Side-chain replacements in a nanobody designed against a tail fiber assembly protein

The target is the tail fiber assembly protein of Gilliamella apicola: MYSIETGGETILQEVGEIPDGFTELKPASEFDSWDGKKWQFDKNKQHQYEVNQALTKKNQFIAEATSQLSYLQDAVDSQIASEQEAQLLIEWKKYRVLINRIDIELAPNIEWPNQPK

The starting nanobody, numbered sequentially along its chain, is: QVQLQESGGGLVQAGSSLRLACAATGSEFIVEVFGWYRQAPGKQRGMVAIITYNGSTVYADSVKGRFTISRDNAKNTVYLQMNSLKPEDTATYYCHAIVVHGGSYYYEDDFYWGQGTQVTVSS

In silico complex, binder last:
């Protein structure tokens, strides 16, 4: 049995009738929605999943950039930064701005900037 | 929008000094990092020096001891004092700024380039 709300499988111990809110029909994908008779592919469900994945990725990239910038700023402030570390500081700041400007609603068609090396 | 305007370039003899200035103008911004970059004909643009808002500096090895970067935060202006100039210092010098704008978006950085000022050092 499958919940029409979640698509999740439930094992019924014993029932003569299918309970309200359940069907014997298996959804074809996790993005299906019940229309009252059958599972239909729901583009909005897929899009929201893709947006959530993009948001997670965006937040991970911002956190990585912030961590790199913390180390590089400390090196600059302590006056031990090399020329290469100064260039990395500039490149990571640019990268973080570009990531912040990403519109996650454009998922899955997002061109992620390359991280500085 | 922020605009950068360089000044102070020119033609000088080797061993001379020049002082470059770059003023940043616009509404409600802070320049987080100023930089001076230079590009000679046929070369890639390279870092000369950077200075952060709190005054921390980094120099390219080729200019250490001869060039000094400084900034005046009240005037939003960065300077490059260039001493003991060599013919190898001949280039177009570009001001660069990473800015943070005020208002609701305090964590947005922007980057701007000046149009450049020519420094020519003759033998």
């Amino acid at each position: 049995m499958y919940s029409i709300e979640t698509g999740g499988e439930t094992i019924l111990q014993e029932v003569g009738e299918i309970p309200d809110g359940f069907t014997e029909l298996k959804p074809a994908s996790e993005f299906d929605s019940w229309d009252g008779k059958k599972w239909q592919f729901d583009k909005n469900k897929q899009h929201q999943y893709e947006v959530n994945q993009a948001l997670t990725k965006k937040n991970q990239f911002i956190a990585e950039a912030t961590s790199q910038l913390s180390y590089l700023q400390d090196a600059v402030d302590s006056q031990i930064a090399s020329e290469q570390e100064a260039q990395l500081l500039i490149e990571w700041k640019k990268y973080r701005v570009l990531i912040n400007r990403i519109d996650i609603e454009l998922a899955p068609n997002i061109e992620w900037p390359n991280q500085p090396k | 929008q922020v605009q950068l305007q360089e000044s102070g370039g020119g033609l000088v003899q080797a061993g001379s000094s020049l002082r470059l200035a770059c003023a940043a103008t616009g509404s409600e911004f802070i320049v987080e990092v100023f930089g001076w970059y230079r590009q000679a004909p046929g070369k890639q643009r390279g870092m000369v020096a950077i200075i952060t808002y709190n005054g921390s500096t980094v120099y390219a090895d080729s200019v250490k001891g001869r060039f000094t970067i400084s900034r005046d935060n009240a005037k939003n202006t960065v300077y490059l004092q260039m001493n003991s100039l060599k013919p190898e210092d001949t280039a177009t010098y570009y001001c660069h700024a990473i800015v943070v704008h005020g208002g609701s978006y305090y964590y947005e950085d922007d980057f701007y380039w000046g149009q450049g000022t020519q420094v020519t050092v003759s033998s």

All structures and effects described here are computed predictions, and none rests on a binding measurement.

(1) Consider E32K with D109E, made in the starting design, which is the first baseline. Glu32 in the binder's CDR1 forms a salt bridge with target Lys93, while Asp109 in CDR3 pairs with target Arg96 and touches Val97. Relative to the baseline, predicted affinity is sharply lowered. The candidate cannot be placed reliably on the target, so no new contacts are available to explain the loss, and both replacements are dropped.

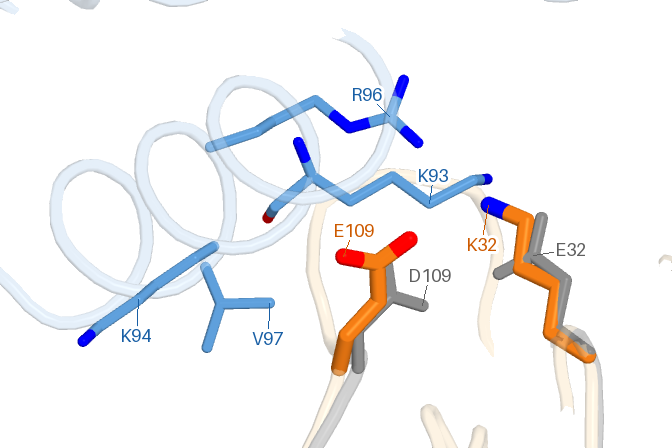
D109E and E32K laid onto the baseline pose near target Lys93, Lys94, Arg96 and Val97, with old side chains in gray, new ones in orange and target residues in blue. Dashes in these pictures mark polar contacts in a single prediction; the text goes by what most predictions agree on, which may be fewer bonds.

(2) This candidate combines E32K with V33I. In CDR1, Glu32 pairs with target Lys93, and Val33 rests against Ile90 and Lys93. The change is predicted to help, and the candidate becomes the baseline. Ile33 keeps both contacts, while Lys32 puts a like charge near Lys93. Binder Met47 now reaches target Gln87, and Tyr107 reaches Arg96. Binder Asn54 and Ser56 lose their hydrogen bonds to Asp77, though Ser56 gains one to its backbone, and Ile98 leaves Lys93. Better nonpolar packing may outweigh the lost salt bridge, but neither replacement can be credited alone.

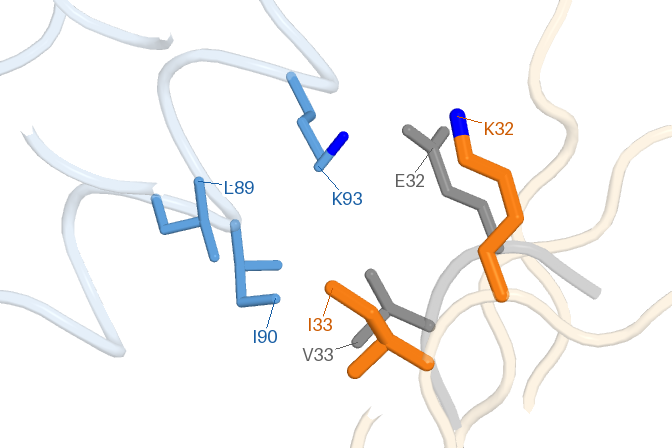
V33I and E32K beside target Leu89, Ile90 and Lys93.

(3) The replacements are K32R, S56T and Y59S. Lys32 lies near target Lys93. In CDR2, Ser56 touches target Val76 and hydrogen-bonds to the Asp77 backbone, and Tyr59 grazes Glu83. The predicted change in binding is a decrease, and the baseline stands. Arg32 has no lasting contact, Ser59 still grazes Glu83, and Thr56 touches Val76 and Asp77 without the hydrogen bond. Losing that bond, along with the contact between binder Met47 and target Gln87, may account for the decline.

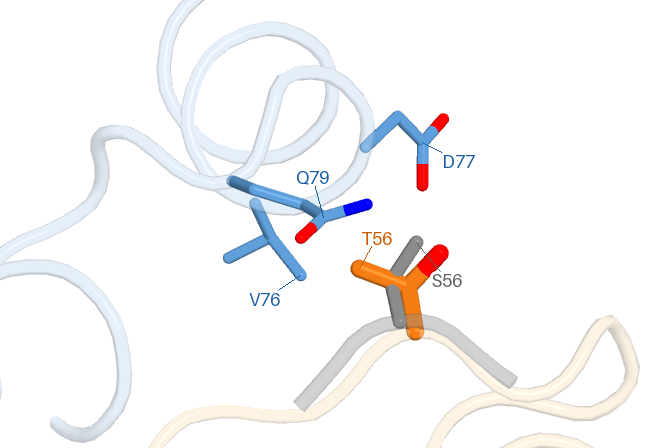
S56T beside target Val76, Asp77 and Gln79.

(4) Consider I33L with Y106D. Ile33 sits against target Ile90 and Lys93, and Tyr106 in CDR3 lies along Arg96. Modelled affinity falls far below that of the baseline, which is retained. No dependable pose emerges. Leucine has the volume of isoleucine but branches farther from the backbone and may fit this spot less well, although the loss of the tyrosine ring could also contribute.

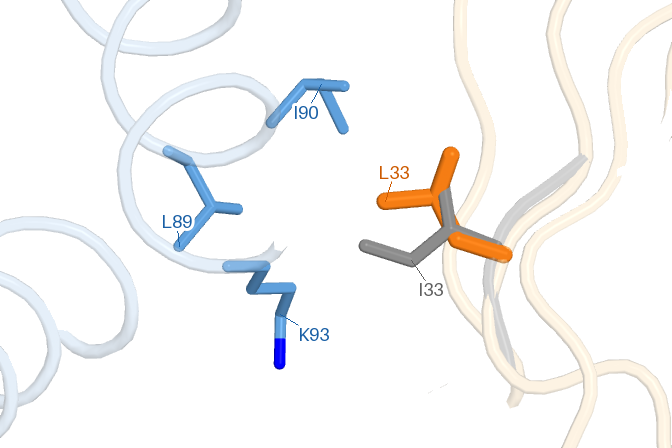
I33L laid onto the baseline pose near target Leu89, Ile90 and Lys93.

(5) G102E and D109E both fall in CDR3. Gly102 has no lasting target contact, and Asp109 in this baseline makes a backbone hydrogen bond with target Arg101. The pair is predicted to help and is carried forward. Glu102 stays clear of the target, whereas Glu109 forms a salt bridge with Lys93. Its extra methylene plausibly helps it reach the lysine that lost its acidic partner at binder position 32. Lys32 and Glu109 also occur together in candidate 1, so their effect appears to depend on the surrounding sequence.

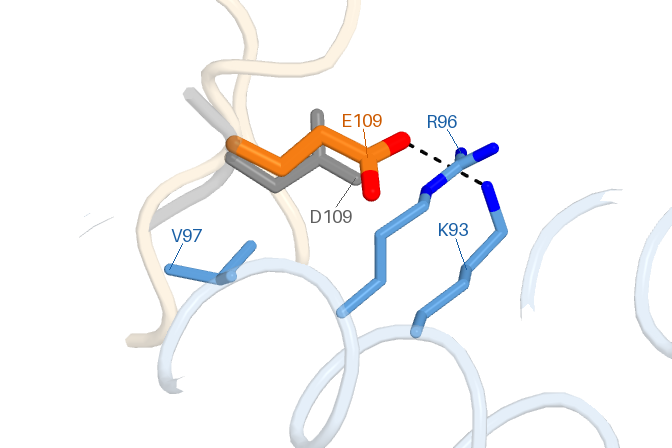
D109E beside target Lys93, Arg96 and Val97.

(6) This candidate carries T52K, S56P and D110V. Thr52 in CDR2 brushes target Gln73, Val76 and Asp77, Ser56 contacts Val76 and the Asp77 backbone, and Asp110 in CDR3 forms a salt bridge with Arg101. The computed change in binding is a large decrease, and all three are discarded. The model finds no reliable placement. Valine cannot pair with arginine, and proline removes a hydroxyl while constraining the loop, so either could be responsible, as could the long new lysine.

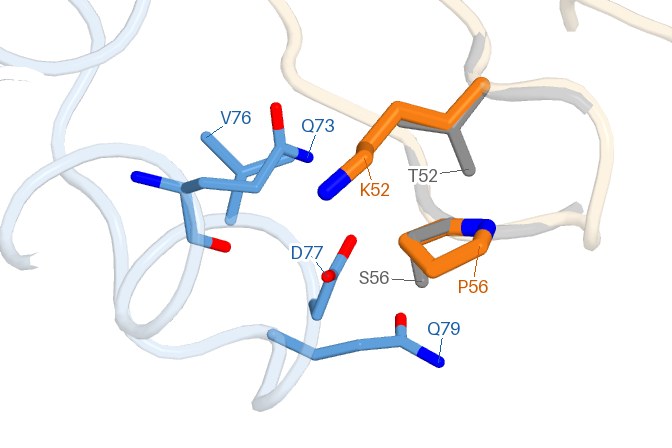
S56P and T52K laid onto the baseline pose near target Gln73, Val76, Asp77 and Gln79.

(7) Consider I33M with T57Y. Ile33 contacts target Ile90 and Lys93, and Thr57 in CDR2 only skims Gln79. Predicted affinity is neither appreciably raised nor lowered, so the baseline is kept. Met33 retains Ile90 but loses Lys93, while Tyr57 rests against Gln79 and makes a backbone hydrogen bond with it. A gain at one site may offset a loss at the other, or both may matter little.

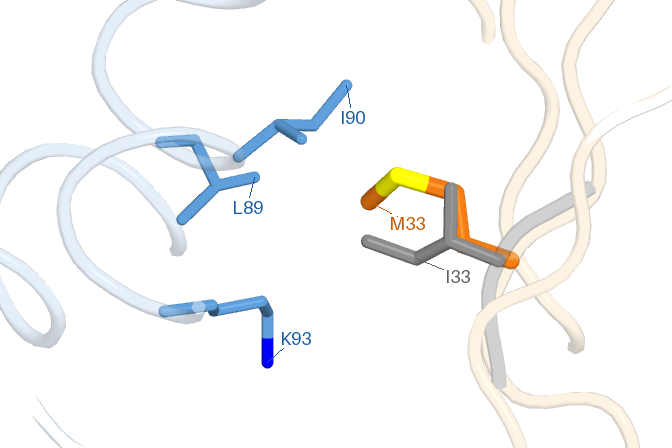
I33M beside target Leu89, Ile90 and Lys93.

(8) The replacements are S56D, Y107F and D110G. Ser56 meets target Val76 and the Asp77 backbone, Tyr107 in CDR3 leans on Arg96, and Asp110 pairs with Arg101. The change is expected to hurt binding badly and is not adopted. The complex is too uncertain to yield contacts. In the baseline pose, Asp56 would bring a negative charge next to target Asp77 and Gly110 would give up the salt bridge, both plausible costs. The removal of the tyrosine hydroxyl cannot be judged separately.

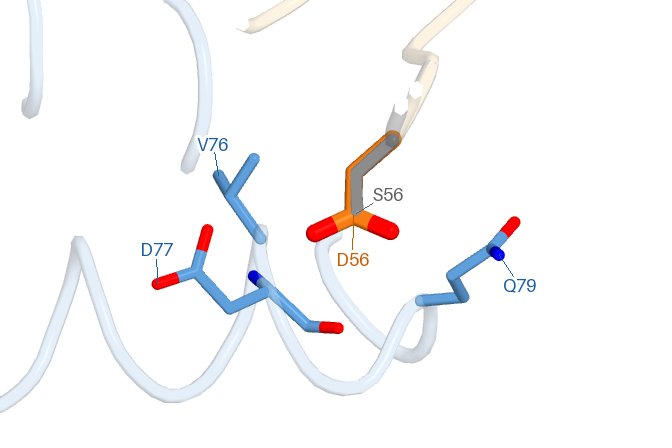
S56D laid onto the baseline pose near target Val76, Asp77 and Gln79.

(9) Y107W and E109Q alter two CDR3 residues, the tyrosine lying against target Arg96 and the glutamate paired with Lys93. The predicted change in binding is a steep decrease, leaving the baseline in place. No trustworthy pose is obtained. Glutamine keeps the shape of glutamate but not its charge, which may leave target Lys93 uncompensated beside binder Lys32. The larger tryptophan ring may also fit poorly.

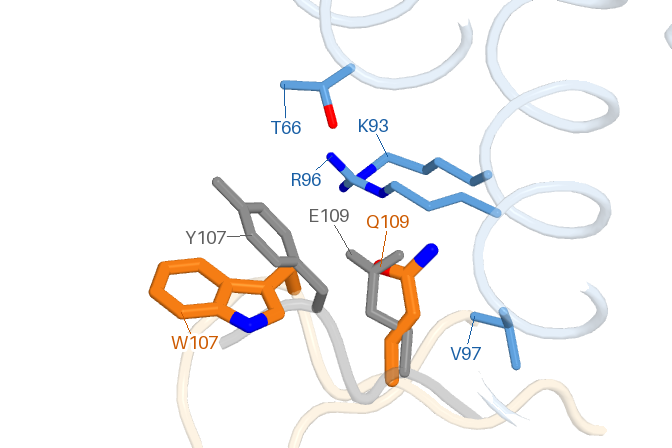
E109Q and Y107W laid onto the baseline pose near target Thr66, Lys93, Arg96 and Val97.

(10) Consider Y59I, I98L and D110Q. Tyr59 grazes target Glu83, Ile98 in CDR3 touches Ile90, and Asp110 pairs with Arg101. Relative to the baseline, computed affinity is greatly lowered, and the candidate is set aside. Ile59 has no lasting contact, Leu98 meets Lys93 instead of Ile90, and binder Ser56 slips off target Val76. Gln110 still hydrogen-bonds to Arg101, but a neutral amide is probably a weak substitute for a carboxylate on this basic surface.

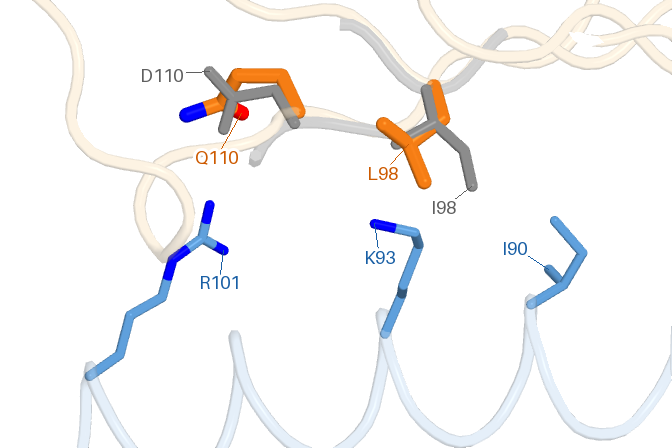
I98L and D110Q beside target Ile90, Lys93 and Arg101.

(11) This candidate combines I50L, S56A and Y107S. Ile50 in CDR2 touches target Ala86, Ser56 contacts Val76 and the Asp77 backbone, and Tyr107 lies against Arg96. The change seems to hurt predicted binding, so the baseline remains. Leu50 reaches Ile90 as well as Ala86, but Ala56 merely touches Asp77, with no hydrogen bond, and Ser107 makes no persistent contact. The added packing apparently fails to repay what the two smaller side chains give up.

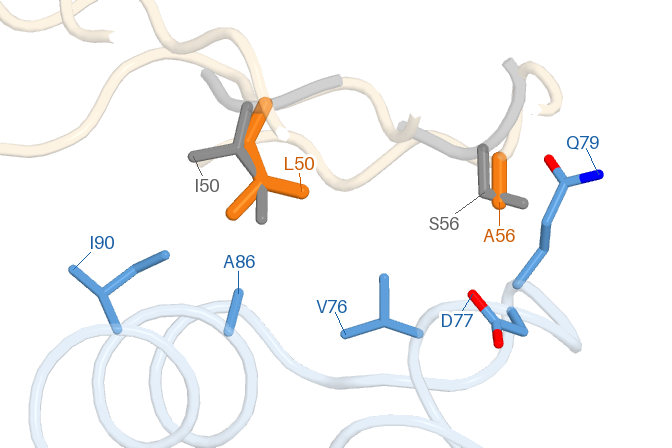
S56A and I50L beside target Val76, Asp77, Gln79, Ala86 and Ile90.

(12) The replacements are I33L, V58H and Y107R. Ile33 meets target Ile90 and Lys93, Val58 in CDR2 sits against Val76 and Ala86, and Tyr107 contacts Arg96. The modelled change in binding is a large decrease, and none is kept. The binder has no well-defined position on the target. Histidine may be too bulky and polar for the nonpolar patch under Val58, and Arg107 would face another arginine. Leu33 recurs from candidate 4, again with other replacements.

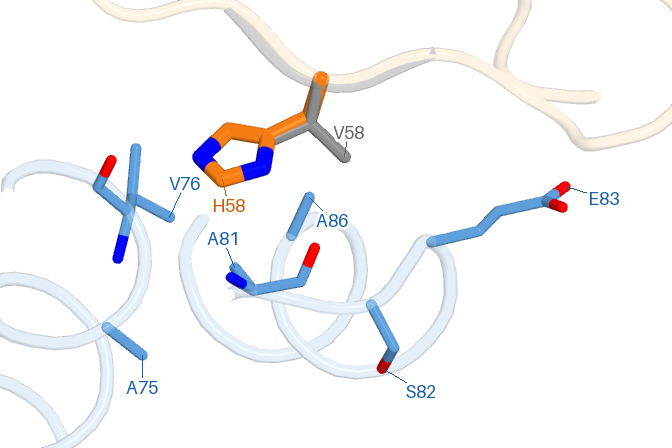
V58H laid onto the baseline pose near target Ala75, Val76, Ala81, Ser82, Glu83 and Ala86.

(13) Consider I33Q, Y59F and F111Y. Ile33 contacts target Ile90 and Lys93, Tyr59 skims Glu83, and Phe111 in CDR3 covers Lys93, Lys94 and Val97. Predicted affinity is strongly lowered, and the baseline is unchanged. No credible pose results. Gln33 and Tyr111 both add polar groups where the binder meets aliphatic side chains and the hydrocarbon stems of lysines, and burying such groups without partners would be costly.

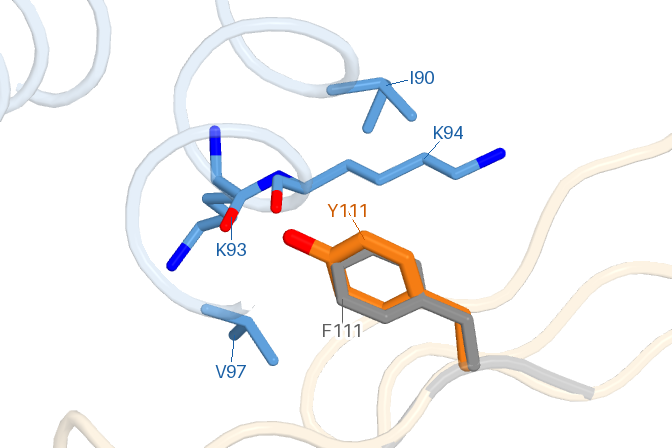
F111Y laid onto the baseline pose near target Ile90, Lys93, Lys94 and Val97.

(14) I98V, Y105T and Y106E all lie in CDR3. Ile98 touches target Ile90, while neither tyrosine holds a steady contact in this baseline. The change is predicted to help, and the candidate becomes the new baseline. Val98 only brushes Ile90 and Lys93, and Thr105 stays off the target, but Glu106 lies along Arg96 and forms a salt bridge with it. Binder Ile33 gains target Leu89, and Tyr107 gains Ile62 and a backbone hydrogen bond with Asn100. The new charge pair and wider packing are likely contributors, though no replacement is isolated.

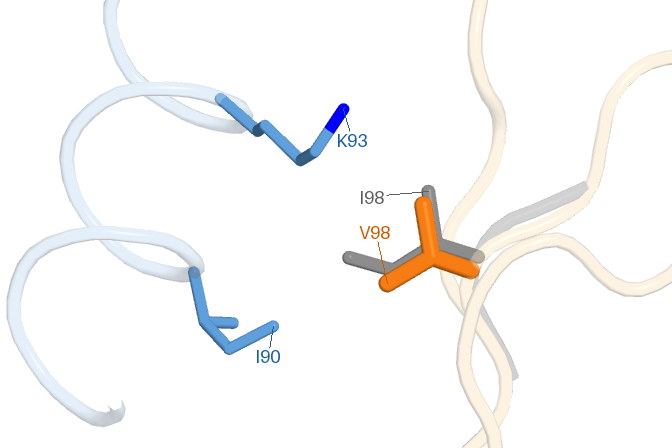
I98V beside target Ile90 and Lys93.

(15) This candidate carries E109D and F111L. Glu109 pairs with target Lys93, and Phe111 spans Lys93, Lys94 and Val97. The expected change in binding is a decrease, so both are dropped. Asp109 preserves the salt bridge, while Leu111 keeps Lys94 and Val97 but leaves Lys93, which binder Val98 now touches. Reduced coverage by leucine is a reasonable explanation, although the shorter acid may also pair less comfortably.

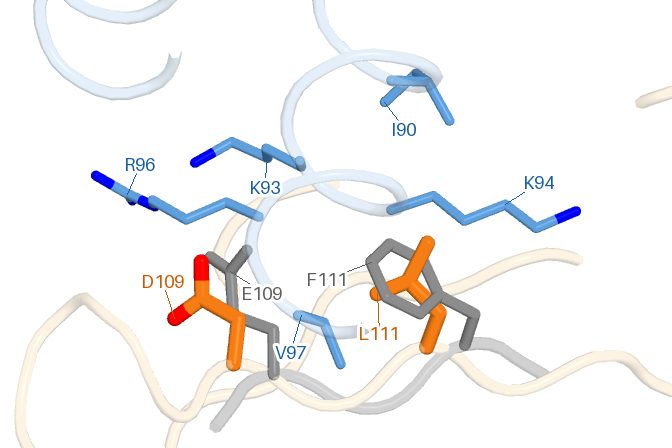
F111L and E109D beside target Ile90, Lys93, Lys94, Arg96 and Val97.

(16) Consider Y53L with E108D. Tyr53 in CDR2 has no lasting target contact, and Glu108 in CDR3 grazes Asn100. Computed affinity is essentially unchanged, and the baseline is retained. Leu53 remains out of contact, and Asp108 forms a salt bridge with target Arg101. Binder Glu106 and Glu109 gain backbone hydrogen bonds with Arg96 and Arg101, respectively, and Lys32 is no longer close to Lys93. These favorable-looking contacts do not explain the flat result, though Arg101 may gain little from an acid beyond Asp110.

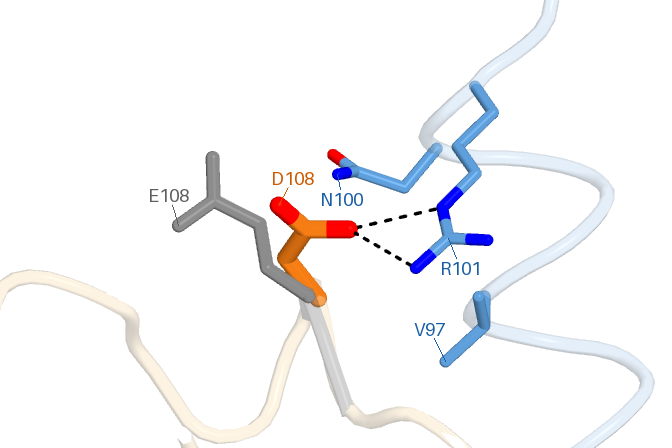
E108D beside target Val97, Asn100 and Arg101.

(17) S56V and V58S exchange two CDR2 side chains. Ser56 touches target Val76, and Val58 touches both Val76 and Ala86. The exchange is predicted to hurt severely and is not kept. The pose shifts, and neither new residue holds a contact. Binder Ile33 loses target Leu89, and framework residues Met47 and Ala60 lose Glu83. A small polar serine probably cannot anchor the patch that Val58 covers, and a valine at position 56 does not appear to compensate.

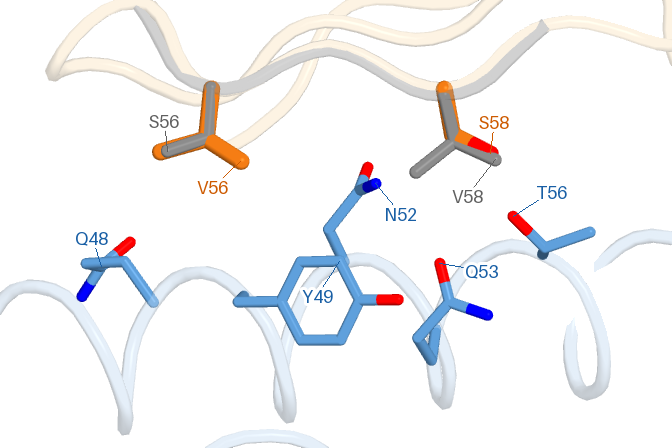
V58S and S56V, with the baseline binder laid onto the new pose, near target Gln48, Tyr49, Asn52, Gln53 and Thr56.

The best design overall is candidate 14, which carries E32K, V33I, I98V, G102E, Y105T, Y106E and D109E. It has a confidently modelled interface and is predicted to bind far better than the starting nanobody.

Its sequence is: QVQLQESGGGLVQAGSSLRLACAATGSEFIVKIFGWYRQAPGKQRGMVAIITYNGSTVYADSVKGRFTISRDNAKNTVYLQMNSLKPEDTATYYCHAVVVHEGSTEYEEDFYWGQGTQVTVSS

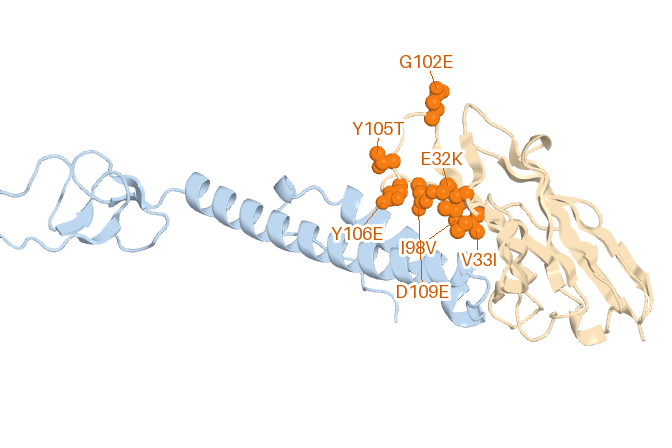
The whole final complex, with the target in pale blue, the binder in pale orange and side chains that differ from the start as orange spheres.

Because every candidate combines replacements, preferences at single positions are inferences. The predictions favor an acidic CDR3 facing the target's basic helical surface, with binder Glu106 against Arg96, Glu109 against Lys93 and Asp110 against Arg101. Every candidate that neutralizes position 109 or 110 fares far worse, whereas a further salt bridge to Arg101 brings no evident gain. Among these charges, the favored aromatic residues are Tyr107, against target Ile62, Arg96 and Asn100, and Phe111, over Lys93, Lys94 and Val97.

Elsewhere the predictions favor compact nonpolar side chains: binder Ile33 against target Leu89, Ile90 and Lys93, Val58 against Val76 and Ala86, Ile50 against Ala86, and framework Met47 against Glu83, Ala86 and Gln87. Methionine appears tolerable at position 33, and a small serine suits position 56 beside target Val76. Binder position 32 need not be acidic. The predictions argue against leucine or glutamine at 33, polar residues at 58, proline, acid or branching at 56, and any loss of the rings at 107 and 111 or the charges at 109 and 110.